The site on 5-oxoprolinase subunit B from Pseudomonadota posed a mixed chemical problem. Nonpolar side chains on its strands and loops lay among hydroxyls, charges and exposed backbone, so a binder had to cover greasy surface without stranding polar groups. All the structures and binding changes described here were computed, not measured.

Target sequence: MTSATPSSGGAAAPRIVAAGDSTLLVEFADHIDAETNARVLALAHVLRQRQRKTAGLSSVVPAYRSLAVGFDPLAIEHDAVRDLIARSLDASALAPAPVPRRWEVPVCYGGEHGEDLLAIARQHQLDPAQLIARHTAPVYRVYMVGFLPGFAYLGGLDPVLHTPRRAMPRAHTPAGSINIGGQQTAIASVPGPSGWHLIGRTPWRSFDLRHANPFLFEAGDEIVFRPIDEATFERLAAWQDDPAHRPQPGPGVDP

Starting design, a 90-residue minibinder: MSDSDATLEVEQEPLPDGYVKATIDLRDKDGNILSRGIMIGRSKDKLQAYQVKNEDGNVSVIISEVYDKDNKRILLSHIDIDLDDFDYFF

Folding the sequences together gives this model.
Amino acid sequence: MTSATPSSGGAAAPRIVAAGDSTLLVEFADHIDAETNARVLALAHVLRQRQRKTAGLSSVVPAYRSLAVGFDPLAIEHDAVRDLIARSLDASALAPAPVPRRWEVPVCYGGEHGEDLLAIARQHQLDPAQLIARHTAPVYRVYMVGFLPGFAYLGGLDPVLHTPRRAMPRAHTPAGSINIGGQQTAIASVPGPSGWHLIGRTPWRSFDLRHANPFLFEAGDEIVFRPIDEATFERLAAWQDDPAHRPQPGPGVDP
Amino acid sequence: MSDSDATLEVEQEPLPDGYVKATIDLRDKDGNILSRGIMIGRSKDKLQAYQVKNEDGNVSVIISEVYDKDNKRILLSHIDIDLDDFDYFF
Repeated sequence: MTSATPSSGGAAAPRIVAAGDSTLLVEFADHIDAETNARVLALAHVLRQRQRKTAGLSSVVPAYRSLAVGFDPLAIEHDAVRDLIARSLDASALAPAPVPRRWEVPVCYGGEHGEDLLAIARQHQLDPAQLIARHTAPVYRVYMVGFLPGFAYLGGLDPVLHTPRRAMPRAHTPAGSINIGGQQTAIASVPGPSGWHLIGRTPWRSFDLRHANPFLFEAGDEIVFRPIDEATFERLAAWQDDPAHRPQPGPGVDP
Repeated sequence: MSDSDATLEVEQEPLPDGYVKATIDLRDKDGNILSRGIMIGRSKDKLQAYQVKNEDGNVSVIISEVYDKDNKRILLSHIDIDLDDFDYFF
């Protein structure tokens, strides 16, 4: 008889390493997947709650498979932060995951807003409507909000749509770009160069300095894309010209 | 492939409206870009990045930081490195 089916690979304790004098890095795995990211987010959730009660704990920053914990070494000792992380890891394994915020993000696909959509559809032997249907079907997770402020990296892209980065990066990609790069899709925040394939654009401002918290999305959020036409895009963009007008998450939207 | 000989390079350039862009390249010994990150800050901020290596000596994380004009850290960020997959790089 063969041995029992191995359990899922989240059992090993993450590695906690110093990154300079004021940061500890918690590394969960060498690979990126939804289960590992869920462990990162679970720890981040517990640590953020404890941060409010811990003098000197300055930041809790999740990424795909690791968590950076920033602290003031004059206010809290390195070993005390390490101990807090270890206790929070234990607590995070026992706590139910928080209910994520869910965003229904409007996207104008194709045309000037999605210059690469037709090429990507052709590459995968899809018509444009099939590409859009596949891109809008999943509920995505924000794995990380990245180096470009407010740039949301999303897990859950249909494998049929996986497309290697462009060989020649586009010099100018607009704010709000919805794109595909490798195994991922993303919501861009600010204009800039990009090697990702541009399939659509949202009129929403995911990074907006007119607000005290300029970030619309955070790691752990869920994203559902909703196709809109050009007229709706224009109307929603104009709506956001008033800084009092900001998108809000929808409660419990089921796809 | 080992990246123990990899080097981190940070270059800055101005952007319109008082912003600055820092490009963070991790390069192998032959000069090929293994990973690239981009930070945006205000022109008076200090933008910097450094690498964290795992026990095998390979770069596993790039830490990026923004300090304001008073040398207060106002942003801490990081990016996980997957040398077999550049998908997290825009």

The binder initially laid I24, I62 and I79 against target F147, and V52 and V61 against target L25. Its sixth strand ran past the target's 61–68 stretch.

The first round combined S4K and I63V, which were predicted to help binding. Binder position 4, in a loop, had no lasting contact as serine or lysine. On strand 5, I63 had grazed target A19, and the smaller valine grazed both A19 and L25. Binder D87 also came to rest against target R165. These small shifts did not clearly explain the gain or assign it to either edit. Both were carried forward.

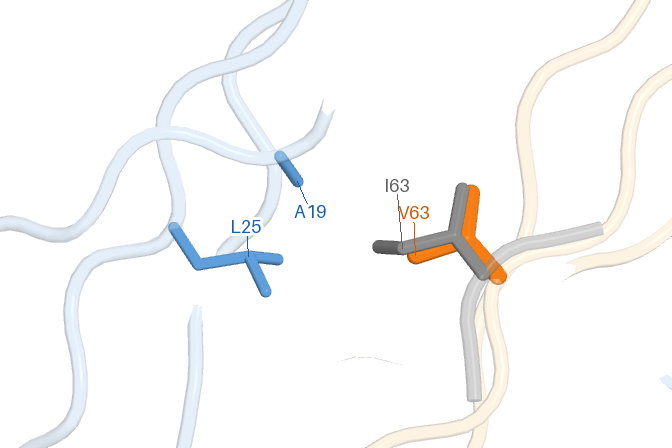
I63V near target A19 and L25, with the old side chain in gray, the new one in orange and target residues in blue. Dashes in these pictures mark polar contacts in a single prediction; the discussion ignores those that don't recur across predictions.

With Y50H, predicted binding deteriorated sharply relative to the best design so far. The tyrosine, on binder strand 4, had lain against target A19 and hydrogen-bonded to its backbone. The variant could not be placed reliably on the target. Histidine can form hydrogen bonds too, but it is shorter and probably could not reach the same partner. Y50 stayed.

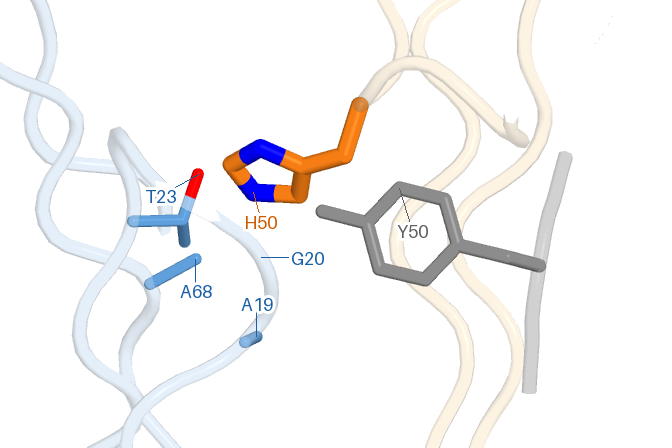
Y50H, laid onto the earlier design's pose, with target A19, G20, T23 and A68.

The H78F variant was expected to bind far more weakly than the best design so far. On strand 6, binder H78 had nestled among target L25, V61, P62, A63, L67 and A68 while hydrogen-bonding to S66. Phenylalanine gave no trustworthy complex and was dropped. Although the surroundings were mostly nonpolar, they seemed to need a compact ring with a polar atom for the serine.

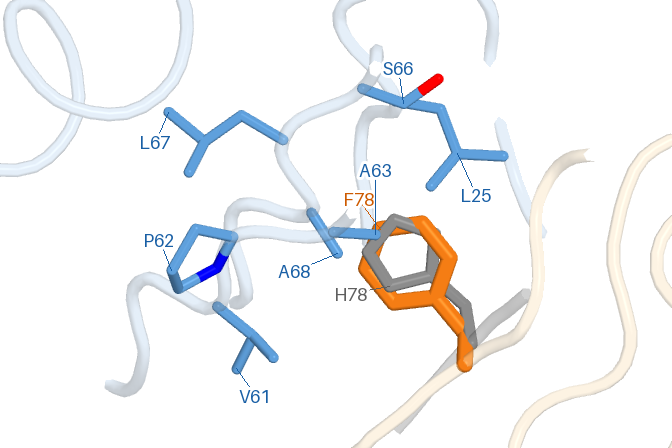
H78F among target V61, A63, S66, L67 and A68.

In silico, V63P with F90L lowered affinity steeply, and the pair was discarded. Binder V63 had only brushed target A19 and L25, while the terminal F90 had leaned on target L148 and S194. No dependable arrangement emerged for the variant. Proline removes a backbone NH and fits poorly within a strand, so damage to strand 5 was plausible, though this round alone could not separate the edits.

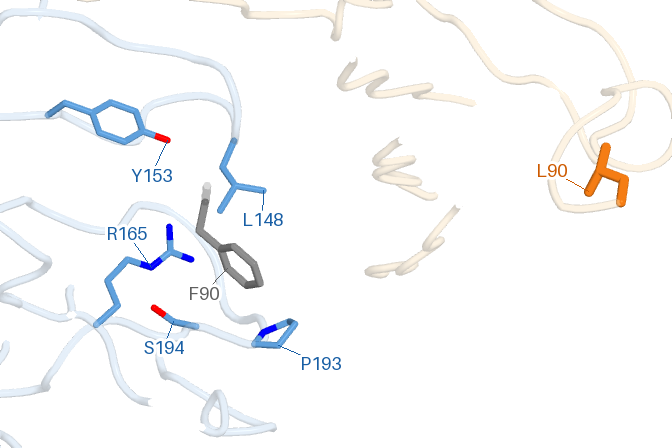
F90L, laid onto the earlier design's pose, with target L148, R165 and S194.

The next round evaluated I38L with F90L, which neither helped nor hurt predicted binding appreciably. On binder strand 3, leucine kept the isoleucine's contact with target L148 but lost P193. Binder L90 gave up L148 and S194 and made a backbone hydrogen bond to target R165. Neither edit was kept, but the tolerance of F90L here pointed to V63P as the likelier cause of the previous loss.

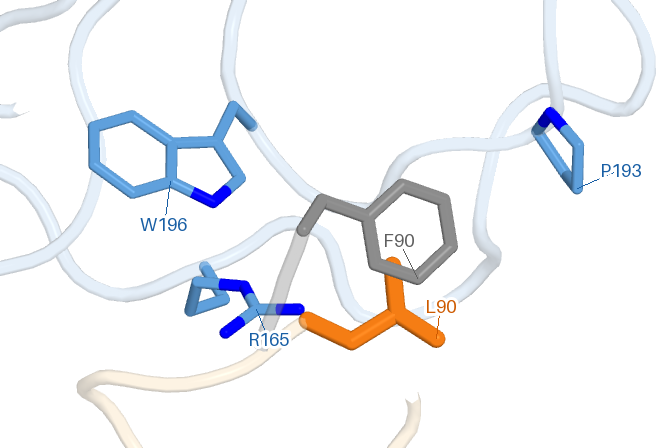
F90L, with the old binder laid onto the new pose, beside target R165, P193 and W196.

For I38F with L76A, computed binding fell far below that of the best design so far. Binder I38 had rested on target L148 and P193, and L76, on strand 6, on target T23. The variant had no convincing placement and was set aside. A rigid ring may have crowded the first spot, or alanine may have left a gap at the second.

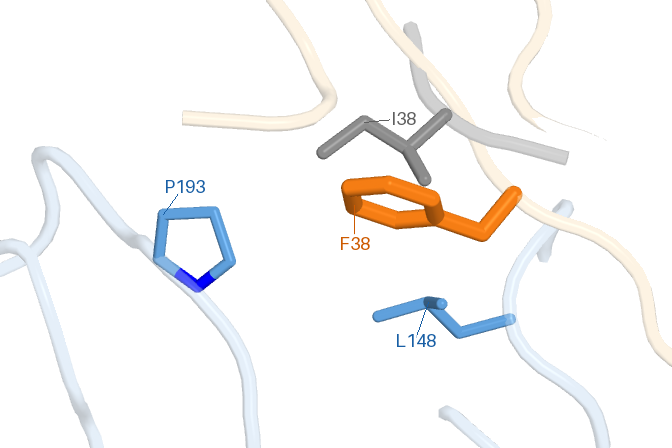
I38F beside target L148 and P193.

The I79A variant was expected to bind the target more weakly. From strand 6, the binder's isoleucine had covered target M144 and F147, whereas alanine made no persistent contact. A methyl group was apparently too short to bury these nonpolar side chains, and the isoleucine was retained.

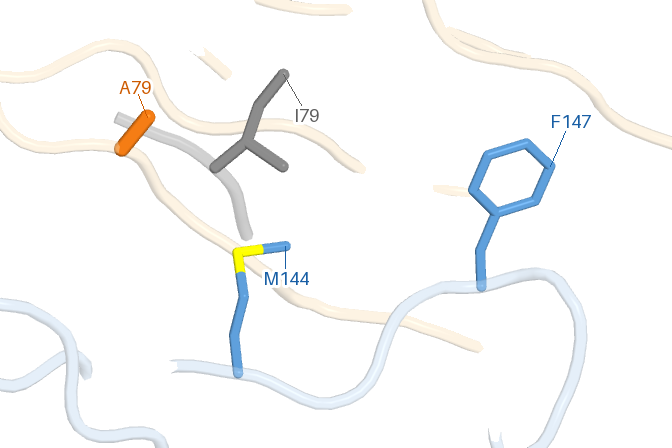
I79A facing target M144 and F147.

In the calculations, R42L with I81L reduced affinity severely. Binder R42, on strand 3, had only skimmed target L209, and I81, in the loop after strand 6, had bonded to target R65 through its backbone. The variant's position on the target was uncertain. Leucine could in principle make the same backbone bond, so the contacts did not explain the loss. Neither edit was kept.

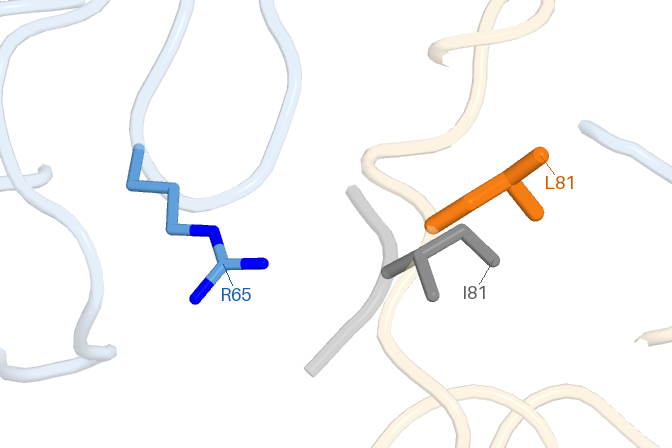
I81L next to target R65.

S35V was evaluated alone and helped predicted binding greatly. The serine, on binder strand 3, had made no stable contact, but valine packed against target F147. Binder S77 also gained a hydrogen bond to the backbone of that residue. Valine suits a strand and offers a nonpolar surface to an aromatic ring, so it probably extended the binder's cover of F147. This variant became the best design so far.

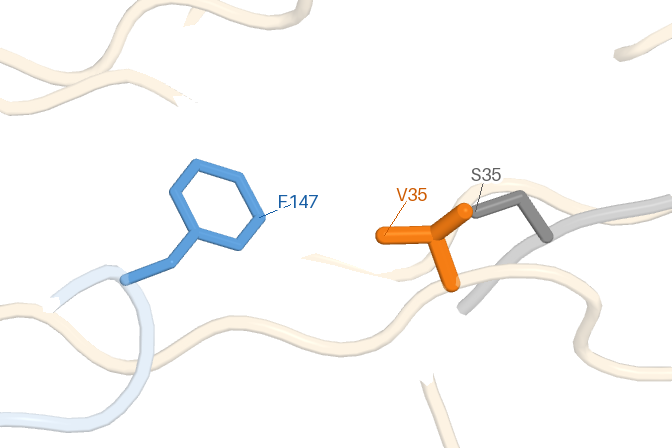
S35V beside target F147.

With I79Y and F89N together, modelled binding improved again. Binder I79 had by then been touching target M144, F147 and Y153; tyrosine kept those contacts and reached Y64 too. In the binder's terminal loop, F89 had rested on target Y64, while asparagine lay against Y153 and hydrogen-bonded to it. The tyrosine seemed to take over Y64 as the loop gained a polar anchor, although neither edit was tested alone. Both were carried forward.

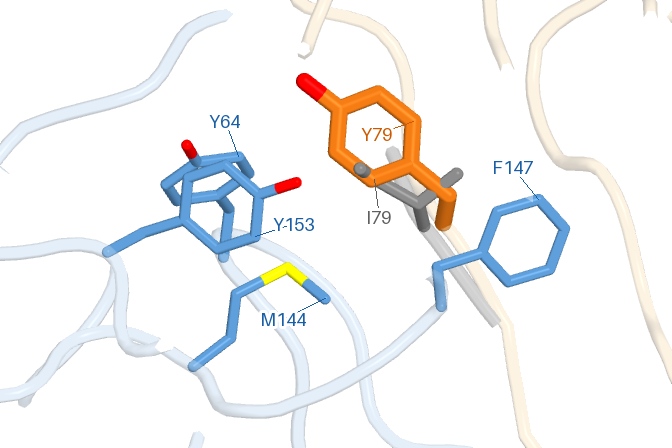
I79Y among target Y64, M144, F147 and Y153.

The variant carrying Y79P and N89P was expected to bind much less tightly than the best design so far. It removed the binder tyrosine that spanned target Y64, M144, F147 and Y153, along with the asparagine bonded to Y153, and no credible complex was found. Proline could supply neither side chain's chemistry and may also have distorted strand 6. The pair was rejected without either edit's share being known.

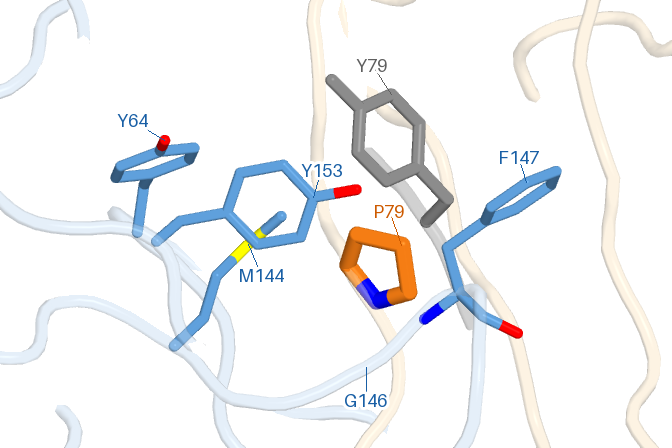
Y79P with target Y64, M144, F147 and Y153.

In silico, D80P lowered affinity markedly and was not adopted. The aspartate, on binder strand 6, had hydrogen-bonded to the backbone of target Y64, R65 and S66, and to the S66 side chain. Proline still touched A63 and R65 but made none of those bonds. Elsewhere, binder I24 lost target F147, among other changes, and new contacts such as binder I40 with target P149 did not compensate. A carboxylate is well suited to a loop's backbone NH groups, which probably made it hard to replace.

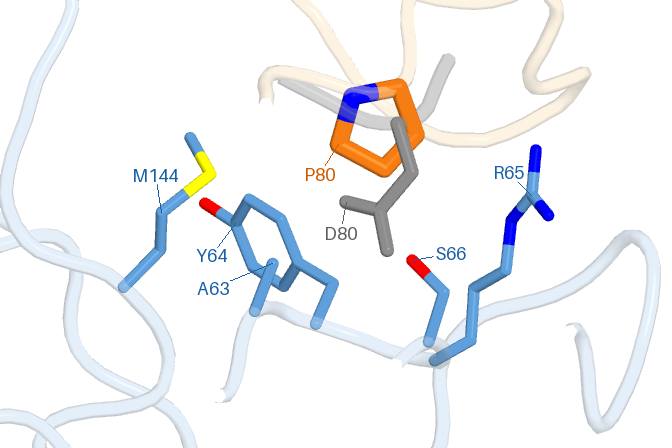
D80P against target A63, Y64, R65 and S66.

Another round evaluated H78W, which hurt predicted binding badly. The binder's histidine had been enclosed by target V61, A63, L67 and A68 and bonded to S66, and the tryptophan variant could not be positioned with any certainty. Tryptophan has a ring NH but is much bulkier. Together with H78F, this suggested that both size and the placement of polar atoms mattered, and H78 remained.

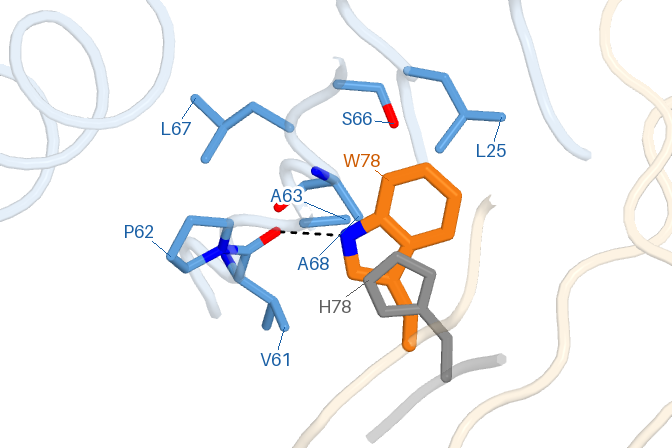
H78W among target V61, A63, S66, L67 and A68.

For L76Q, predicted binding deteriorated relative to the best design so far. The binder's leucine had packed against target T23, V61 and A68, and glutamine traded this for hydrogen bonds to T23 and S59. Binder R73 also stopped packing against target S22, and D80 against A63. Hydrogen bonds that water could equally supply probably did not repay the lost nonpolar burial, so leucine stayed.

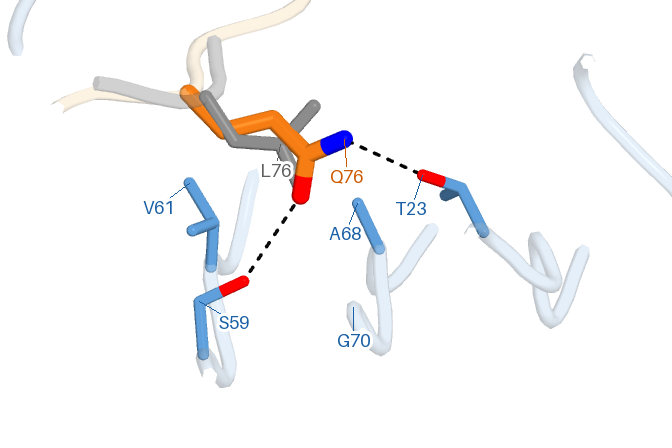
L76Q with target T23, S59, V61 and A68.

The variant with V35F and G37S, both on strand 3, was expected to bind far more weakly. Phenylalanine met target M144 instead of the F147 that valine had touched. Glycine had lain lightly against target F147 and L148, while serine hydrogen-bonded to the F147 backbone. Binder I24 and I62 lost F147 and I38 lost L148, despite gains such as a bond from binder S60 to target E27. Added bulk at either position may have pushed the sheet away from this loop. Neither edit was kept.

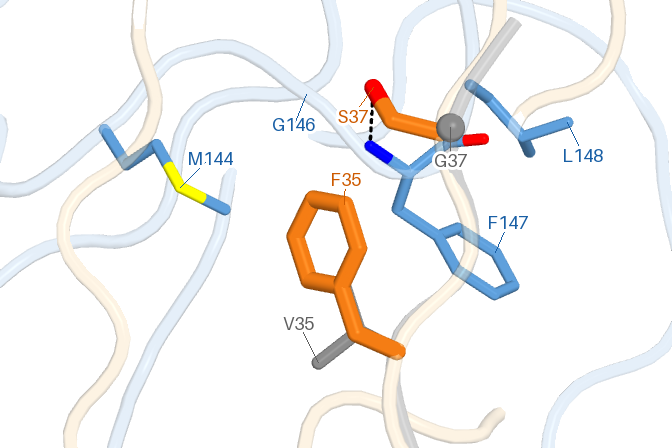
V35F and G37S beside target M144, G146, F147 and L148.

The best design overall came from the tenth round and carried S4K, S35V, I63V, I79Y and F89N. It was predicted to bind far better than the start, with a confidently modelled interface.

Final design: MSDKDATLEVEQEPLPDGYVKATIDLRDKDGNILVRGIMIGRSKDKLQAYQVKNEDGNVSVIVSEVYDKDNKRILLSHYDIDLDDFDYNF

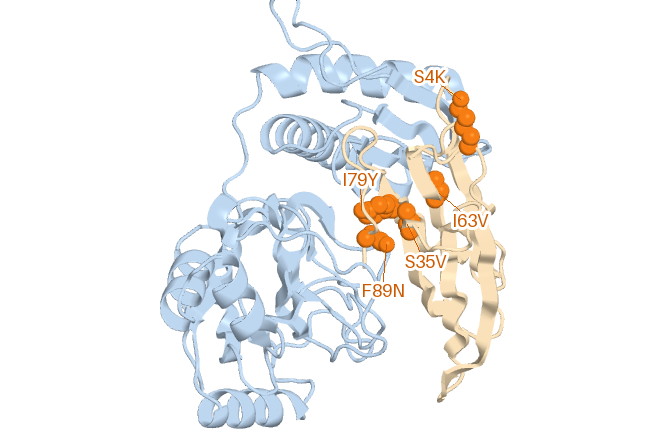
The whole final complex, with the target in pale blue, the binder in pale orange and the side chains that differ from the start as orange spheres.

The predictions favored close nonpolar cover of target F147, supplied by binder I24, V35, I62 and Y79, with valine at 35 the only edit shown to give a large gain alone. Binder position 79 needed a substantial hydrophobic side chain to reach target M144, and tyrosine did best when paired with an asparagine at 89 bonding to target Y153. Aliphatic side chains suited binder position 38, against target L148, and position 76, against target T23, V61 and A68.

The favored polar anchors were specific: binder Y50 at the backbone of target A19, H78 at target S66, and D80 at the target's 64–66 backbone. The predictions argued against larger rings at 78, a shorter one at 50, alanine at 79 and glutamine at 76. Every variant with a proline introduced into a binder strand fared much worse, as did those adding aromatic bulk at 35 or 38, though all but D80P carried a second edit.